The target is a pentapeptide repeat-containing protein from Cylindrospermopsis raciborskii.

Target sequence: LSGANLSGADLSSLNTDRYFSDYNFTGTKIDNANFEGANLTGANFTGDRLTGTDFRGAKLPGADFTDAKLAGADLRYIDLRGVKLSGAILTGVILSNAHLSFADLTGIILIEGTLQDADLTYTELQGANLEGTNLSGASITTANLEKAILRNADLEKADISFSNLIGADIRGANLQGIIYTRSELVGTIRGD

Starting minibinder sequence: RPDASFRERMRRALRLLMRNLGIDPDSEEAAEFEAELEDIIDTGDTYDDLIEKFEEFAERIARR

Every structure and outcome described here is a computed prediction of the interface, and none is a laboratory measurement.

## Variant 1: R9K+L16K

The predicted effect of R9K+L16K is to weaken binding. In the binder's first helix, Arg9 hydrogen-bonds to the target backbone at Gly82 and Phe102, while Leu16 rests against target Thr142 and Ala143. With both lysines present, the binder cannot be placed reliably. Lysine may be a poor substitute for arginine's branched hydrogen-bonding group, leucine's nonpolar surface, or both. The starting design remains the running best.

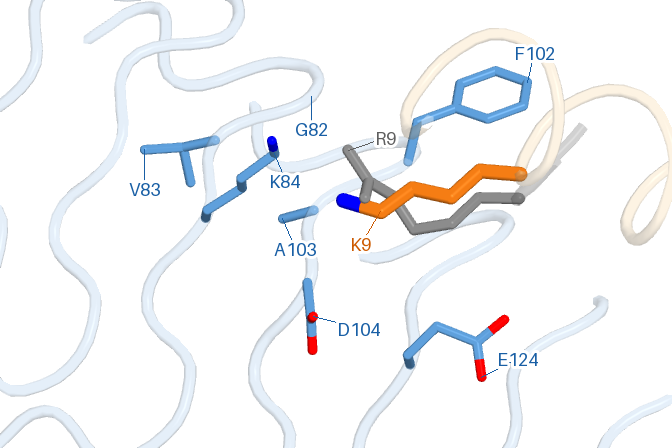
R9K is shown near target Gly82, Phe102, Asp104 and Glu124, with the old side chain gray, the new one orange and target residues blue. These views use one predicted model apiece and draw its polar contacts as dashes; some don't hold up in repeat predictions, and the text doesn't count them.

## Variant 2: A62I

For the A62I variant, the modelled interface binds better. Ala62, in the binder's third helix, has no consistent contact with the target, whereas isoleucine reaches target Phe162. Binder Leu21 also gains contact with target Arg182. The larger hydrocarbon side chain probably helps bury the aromatic ring, and A62I is carried forward.

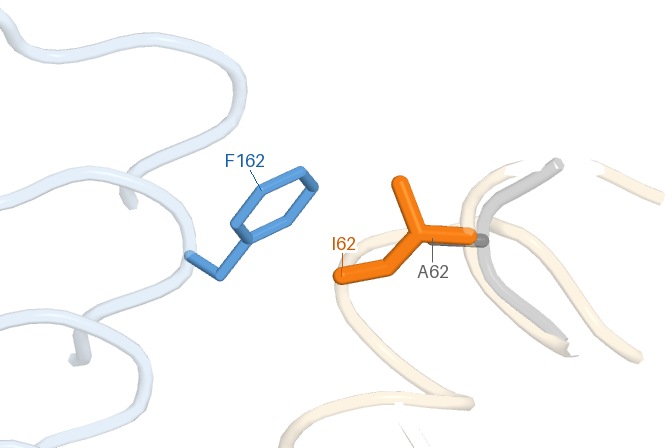
A62I is shown with target Phe162.

## Variant 3: D3Y

Predicted affinity following D3Y turns out lower. Asp3, in the binder's N-terminal loop, forms a salt bridge with target Lys84. Tyrosine gives this up and only grazes target Tyr19, which seems too little to repay the lost charge pair. Asp3 stays.

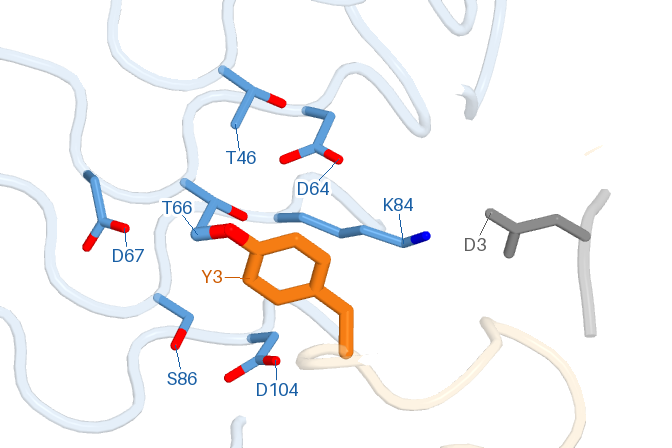
D3Y is shown near target Asp64, Thr66, Asp67 and Lys84, with the old binder superimposed on the new pose.

## Variant 4: L16I

The model suggests that L16I leaves affinity lower than before. In the running best, binder Leu16 lies against target Thr142, Ala143 and Asn144; with isoleucine, no dependable bound arrangement emerges. The two residues are isomers, so shape is the likely issue: branching next to the backbone may suit this surface, or the first helix itself, less well. The replacement is dropped.

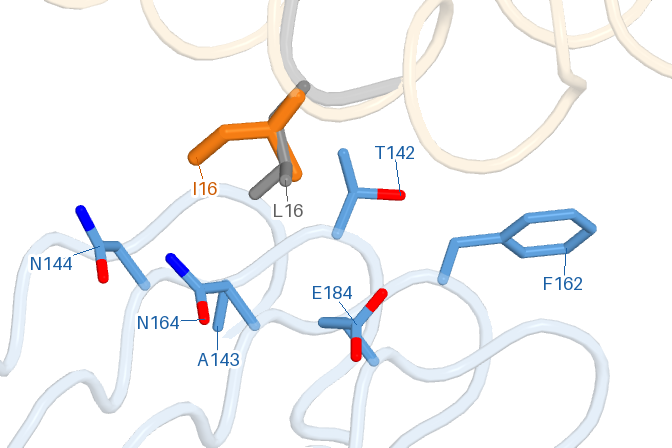
L16I is shown with target Thr142, Ala143 and Asn144.

## Variant 5: E55R

Against the target, E55R is expected to make for a better binder. At this position in the binder's third helix, glutamate and arginine alike merely brush target Tyr122, so direct contacts do not explain the gain. Elsewhere, binder Asn20 adds a hydrogen bond to the backbone of target Ser163. A positive charge may also be more welcome near target Asp119. E55R joins the running best.

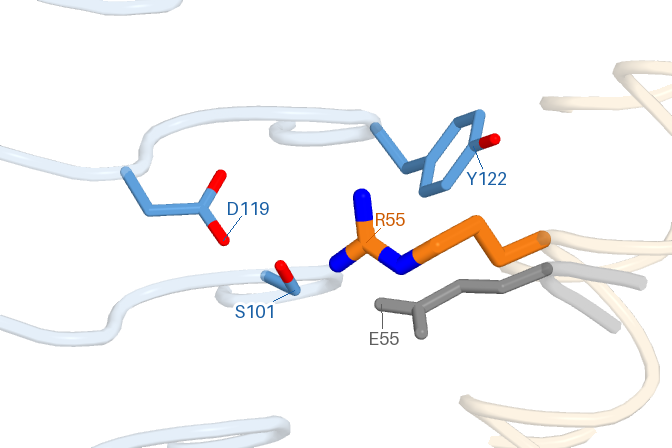
E55R is shown with target Ser101, Asp119 and Tyr122.

## Variant 6: A13R+I51M

Introduced into this binder, A13R+I51M is a large setback for predicted binding. Ala13, in the binder's first helix, sits against target Tyr122; arginine keeps that contact and adds a salt bridge to target Glu124. In the third helix, Met51 touches target Arg81 and Phe102 as isoleucine does. Binder Leu17 gains contact with target Thr142, but binder Asn20 loses its bond to target Ser163. A bulky arginine may shift the helix, although the two replacements cannot be judged separately. Neither is kept.

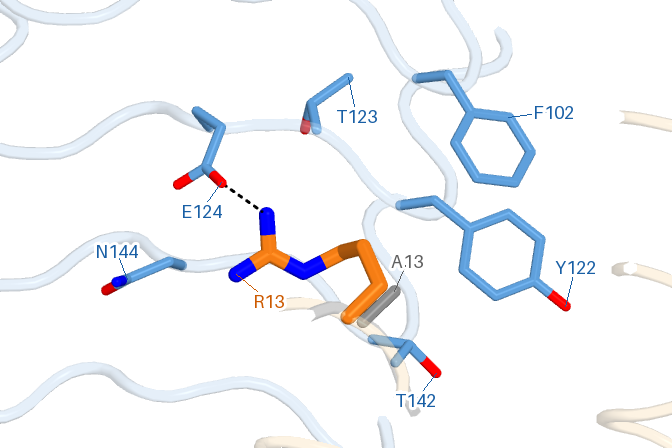
A13R is shown with target Phe102, Tyr122 and Glu124.

## Variant 7: D3E+F6T

What D3E+F6T does to computed binding is weaken it. Binder Glu3 fails to hold the salt bridge to target Lys84. Phe6, in the binder's first helix, covers target Gly82 and Phe102, while the smaller threonine reaches only the latter. Binder Arg9 gains packing against that same ring, but binder Asn20 and Tyr47 lose their contacts with target Ser163 and Gly62, respectively. Either replacement could be responsible, and both are discarded.

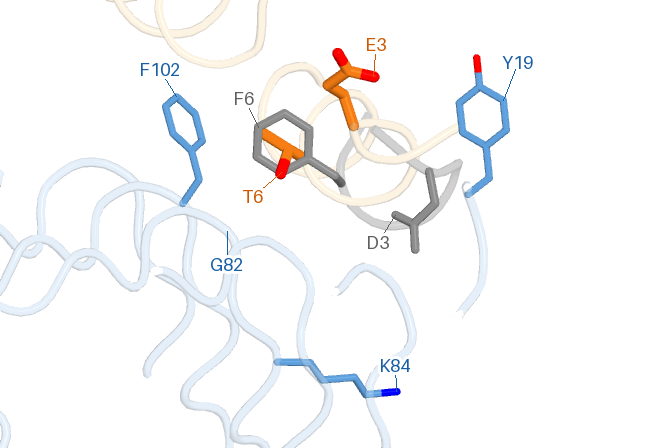
D3E+F6T is shown with target Tyr19, Gly82, Lys84 and Phe102.

## Variant 8: Y47W

For the Y47W variant, the interface is predicted to bind worse. Tyr47, in the binder's third helix, lies over target Pro61 and Gly62, and tryptophan meets the same residues. The contacts leave the decline unexplained, though the larger ring evidently finds no new partner. Tyr47 is retained.

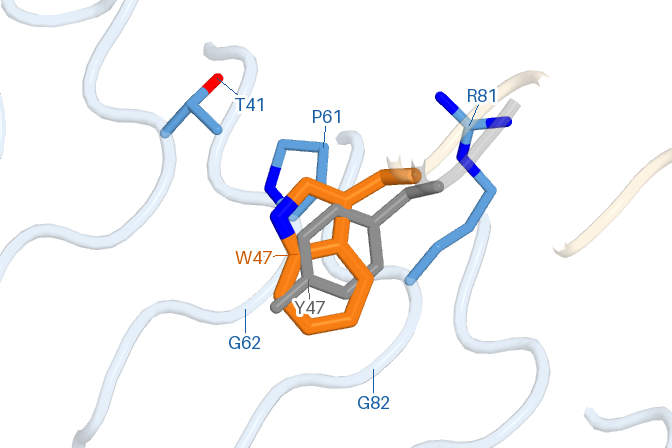
Y47W is shown with target Pro61, Gly62, Arg81 and Gly82.

## Variant 9: R55F

Following R55F, modelled affinity turns out lower. Binder Arg55 only skims target Tyr122, whereas phenylalanine settles against target Ser101, Thr121 and Tyr122. However, binder Ile62 parts from target Phe162, and binder Asn20 loses its bond to target Ser163. The added local packing appears to come at the expense of the fit elsewhere, and Arg55 stays.

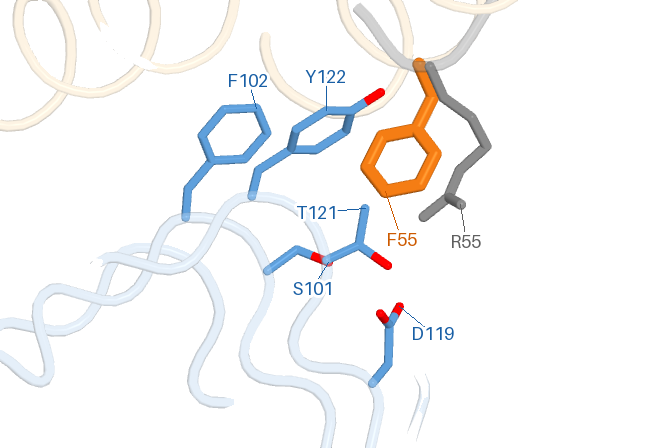
R55F is shown with target Ser101, Asp119, Thr121 and Tyr122.

## Variant 10: I51T+R63N

The model suggests that I51T+R63N leaves affinity higher than before. Both positions lie in the binder's third helix. Thr51 preserves isoleucine's contacts with target Arg81 and Phe102, and binder Asp48 now also presses against that arginine. Position 63 has no lasting target contact before or after. A smaller, polar threonine may suit the charged neighbourhood, but its contribution is not isolated. Both replacements are carried forward.

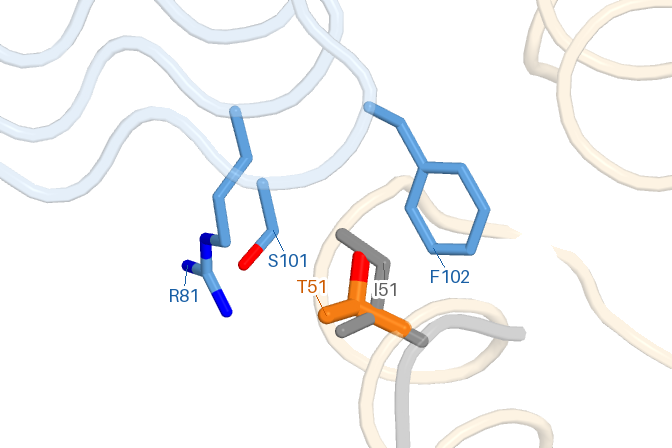
I51T is shown with target Arg81, Ser101 and Phe102.

## Variant 11: F6W+R12M

Against the target, F6W+R12M makes for a worse binder in the prediction. In the binder's first helix, Trp6 keeps phenylalanine's contacts and extends to target Arg81, while Met12 touches target Glu124 without the salt bridge that arginine provides. Binder Asp48 and Thr51 lose their packing against target Arg81, and a backbone hydrogen bond between binder Leu21 and target Arg182 disappears. Crowding by tryptophan and the missing charge pair are both plausible causes. The running best is unchanged.

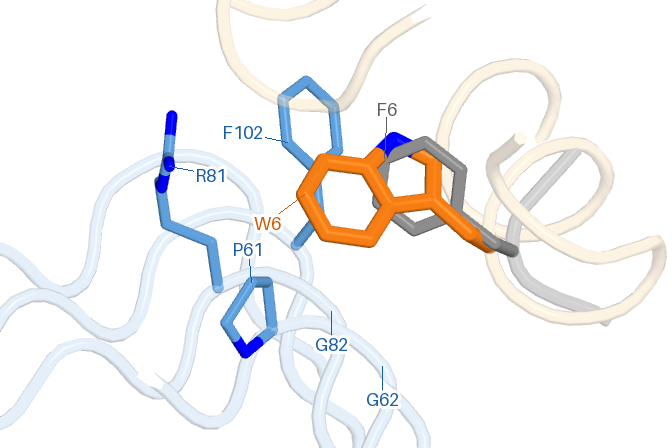
F6W is shown with target Arg81, Gly82 and Phe102.

## Variant 12: D3E

Introduced alone, D3E is a setback for computed binding. Here glutamate in the binder's loop retains aspartate's salt bridge to target Lys84, so the contacts offer no clear reason. The longer, more flexible side chain may be costlier to hold in place. Asp3 is kept.

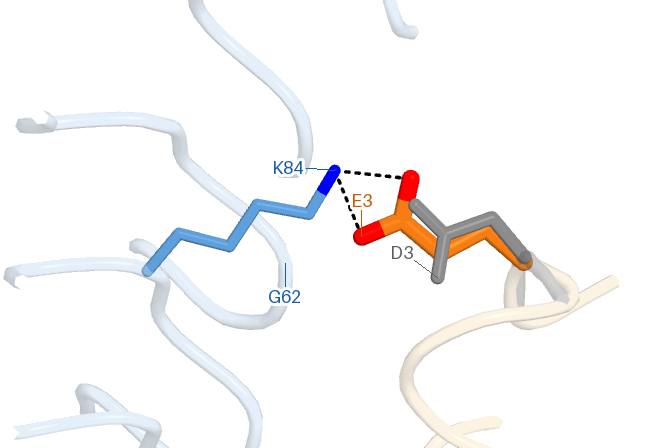
D3E is shown with target Gly62 and Lys84.

## Variant 13: L17V

The predicted effect of L17V is to weaken binding greatly. Leu17, in the binder's first helix, leans on target Phe162; valine loses the ring and scarcely reaches target Thr142. Binder Leu16 also loses contact with target Asn144, and the backbone hydrogen bond between binder Leu21 and target Arg182 breaks. Valine is shorter and less favorable in helices, which may unsettle this whole stretch. The replacement is dropped.

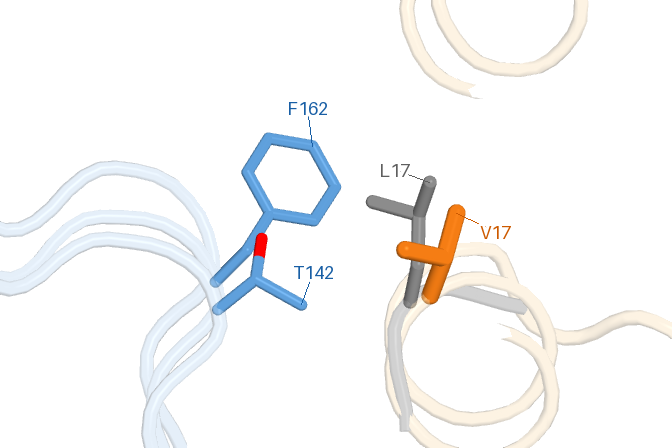
L17V is shown with target Thr142 and Phe162.

## Variant 14: T51P

For the T51P variant, the modelled interface binds worse. Proline touches target Arg81 and Phe102 as threonine does, and binder Arg55 gains a salt bridge to target Asp119. Binder Asp48, however, loses its packing against target Arg81 and approaches the like charge of target Asp79. Lacking a backbone amide hydrogen, proline may distort the third helix. Thr51 remains.

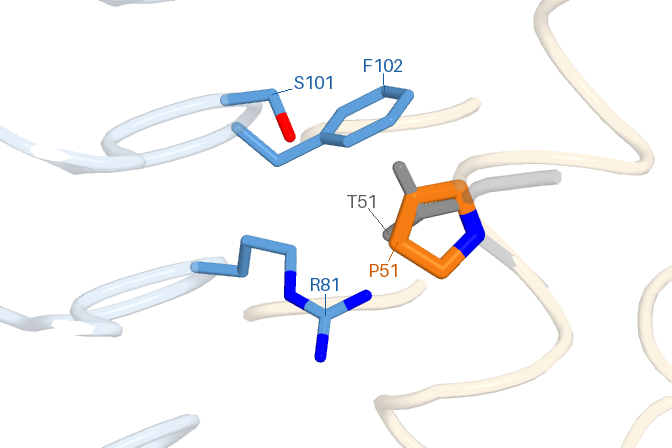
T51P is shown with target Arg81, Ser101 and Phe102.

## Variant 15: D48A

Computed affinity following D48A turns out higher. Asp48, in the binder's third helix, lies against target Arg81 and forms a salt bridge with it. Alanine hardly meets that arginine, but binder Tyr47 now packs against it. Removing the carboxylate may relieve repulsion from target Asp79 and reduce the cost of shedding water, outweighing the lost bridge. D48A enters the running best.

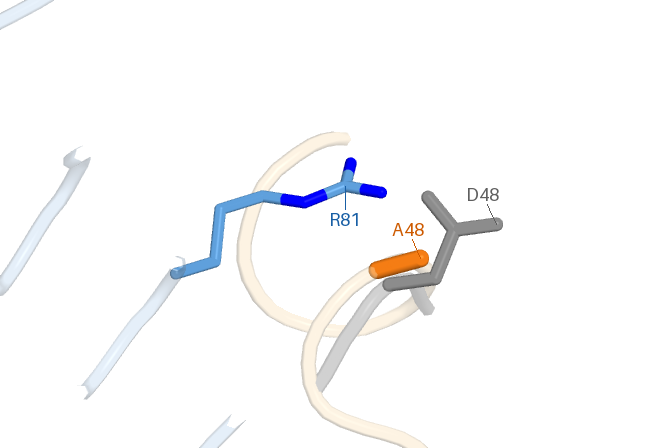
D48A is shown with target Arg81.

## Variant 16: R55Y

The model suggests that R55Y leaves affinity far lower than before. In the running best, binder Arg55 now forms a salt bridge with target Asp119. Tyrosine loses it and makes only glancing contact with target Tyr122, while binder Asn20 loses its hydrogen bond to the backbone of target Arg182. Together with the glutamate and phenylalanine results, this points to a preference for positive charge here. Arg55 is retained.

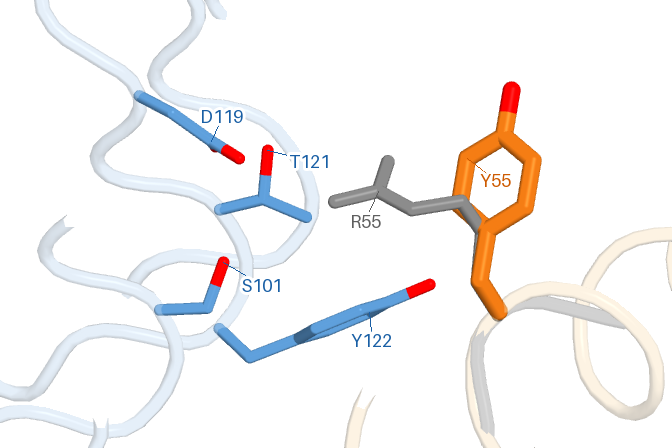
R55Y is shown with target Ser101, Asp119, Thr121 and Tyr122.

## The final design and what the target favors

The best design overall is variant 15, which carries D48A+I51T+E55R+A62I+R63N and is predicted to bind far better than the starting design, with a confidently modelled interface.

Final sequence: RPDASFRERMRRALRLLMRNLGIDPDSEEAAEFEAELEDIIDTGDTYADLTEKFREFAERIINR

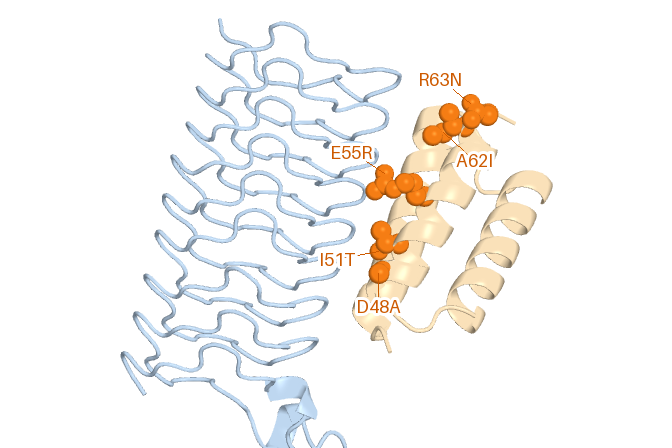
The final complex is shown with the target pale blue, the binder pale orange and the side chains that differ from the start as orange spheres.

The predictions favor a binder that covers the target's aromatic loop residues with mostly nonpolar side chains. Binder Phe6, Met10, Thr51 and Phe54 gather around target Phe102, and binder Ala13 and Phe54 meet target Tyr122. Binder Leu17, Leu21 and Ile62 cover target Phe162, where reach appears important: isoleucine outperforms alanine at binder position 62, and leucine far outperforms valine at 17. Shape seems to matter too, with leucine preferred at binder position 16, against target Thr142 to Asn144, and tyrosine at 47, over target Pro61 and Gly62.

Around this core, the favored design uses Arg9 and Asn20 to hydrogen-bond to the target backbone. Binder Asp3, Arg12 and Arg55 complement the charges of target Lys84, Glu124 and Asp119, respectively, and binder Ser5 hydrogen-bonds to the same lysine. Near target Asp79 and Arg81, a small neutral residue at binder position 48 fares better than aspartate, despite the salt bridge it gives up.

In the binder, the predictions disfavor beta-branched residues at 16 and 17, tyrosine or glutamate at 3, tryptophan at 47, proline at 51, and acidic or aromatic residues at 55. The replacements at 6, 9, 12 and 13 also warrant caution, although they appear only in pairs. Added packing or a new salt bridge does not by itself raise predicted affinity, and seems most useful when the existing contacts around target Phe162 are preserved.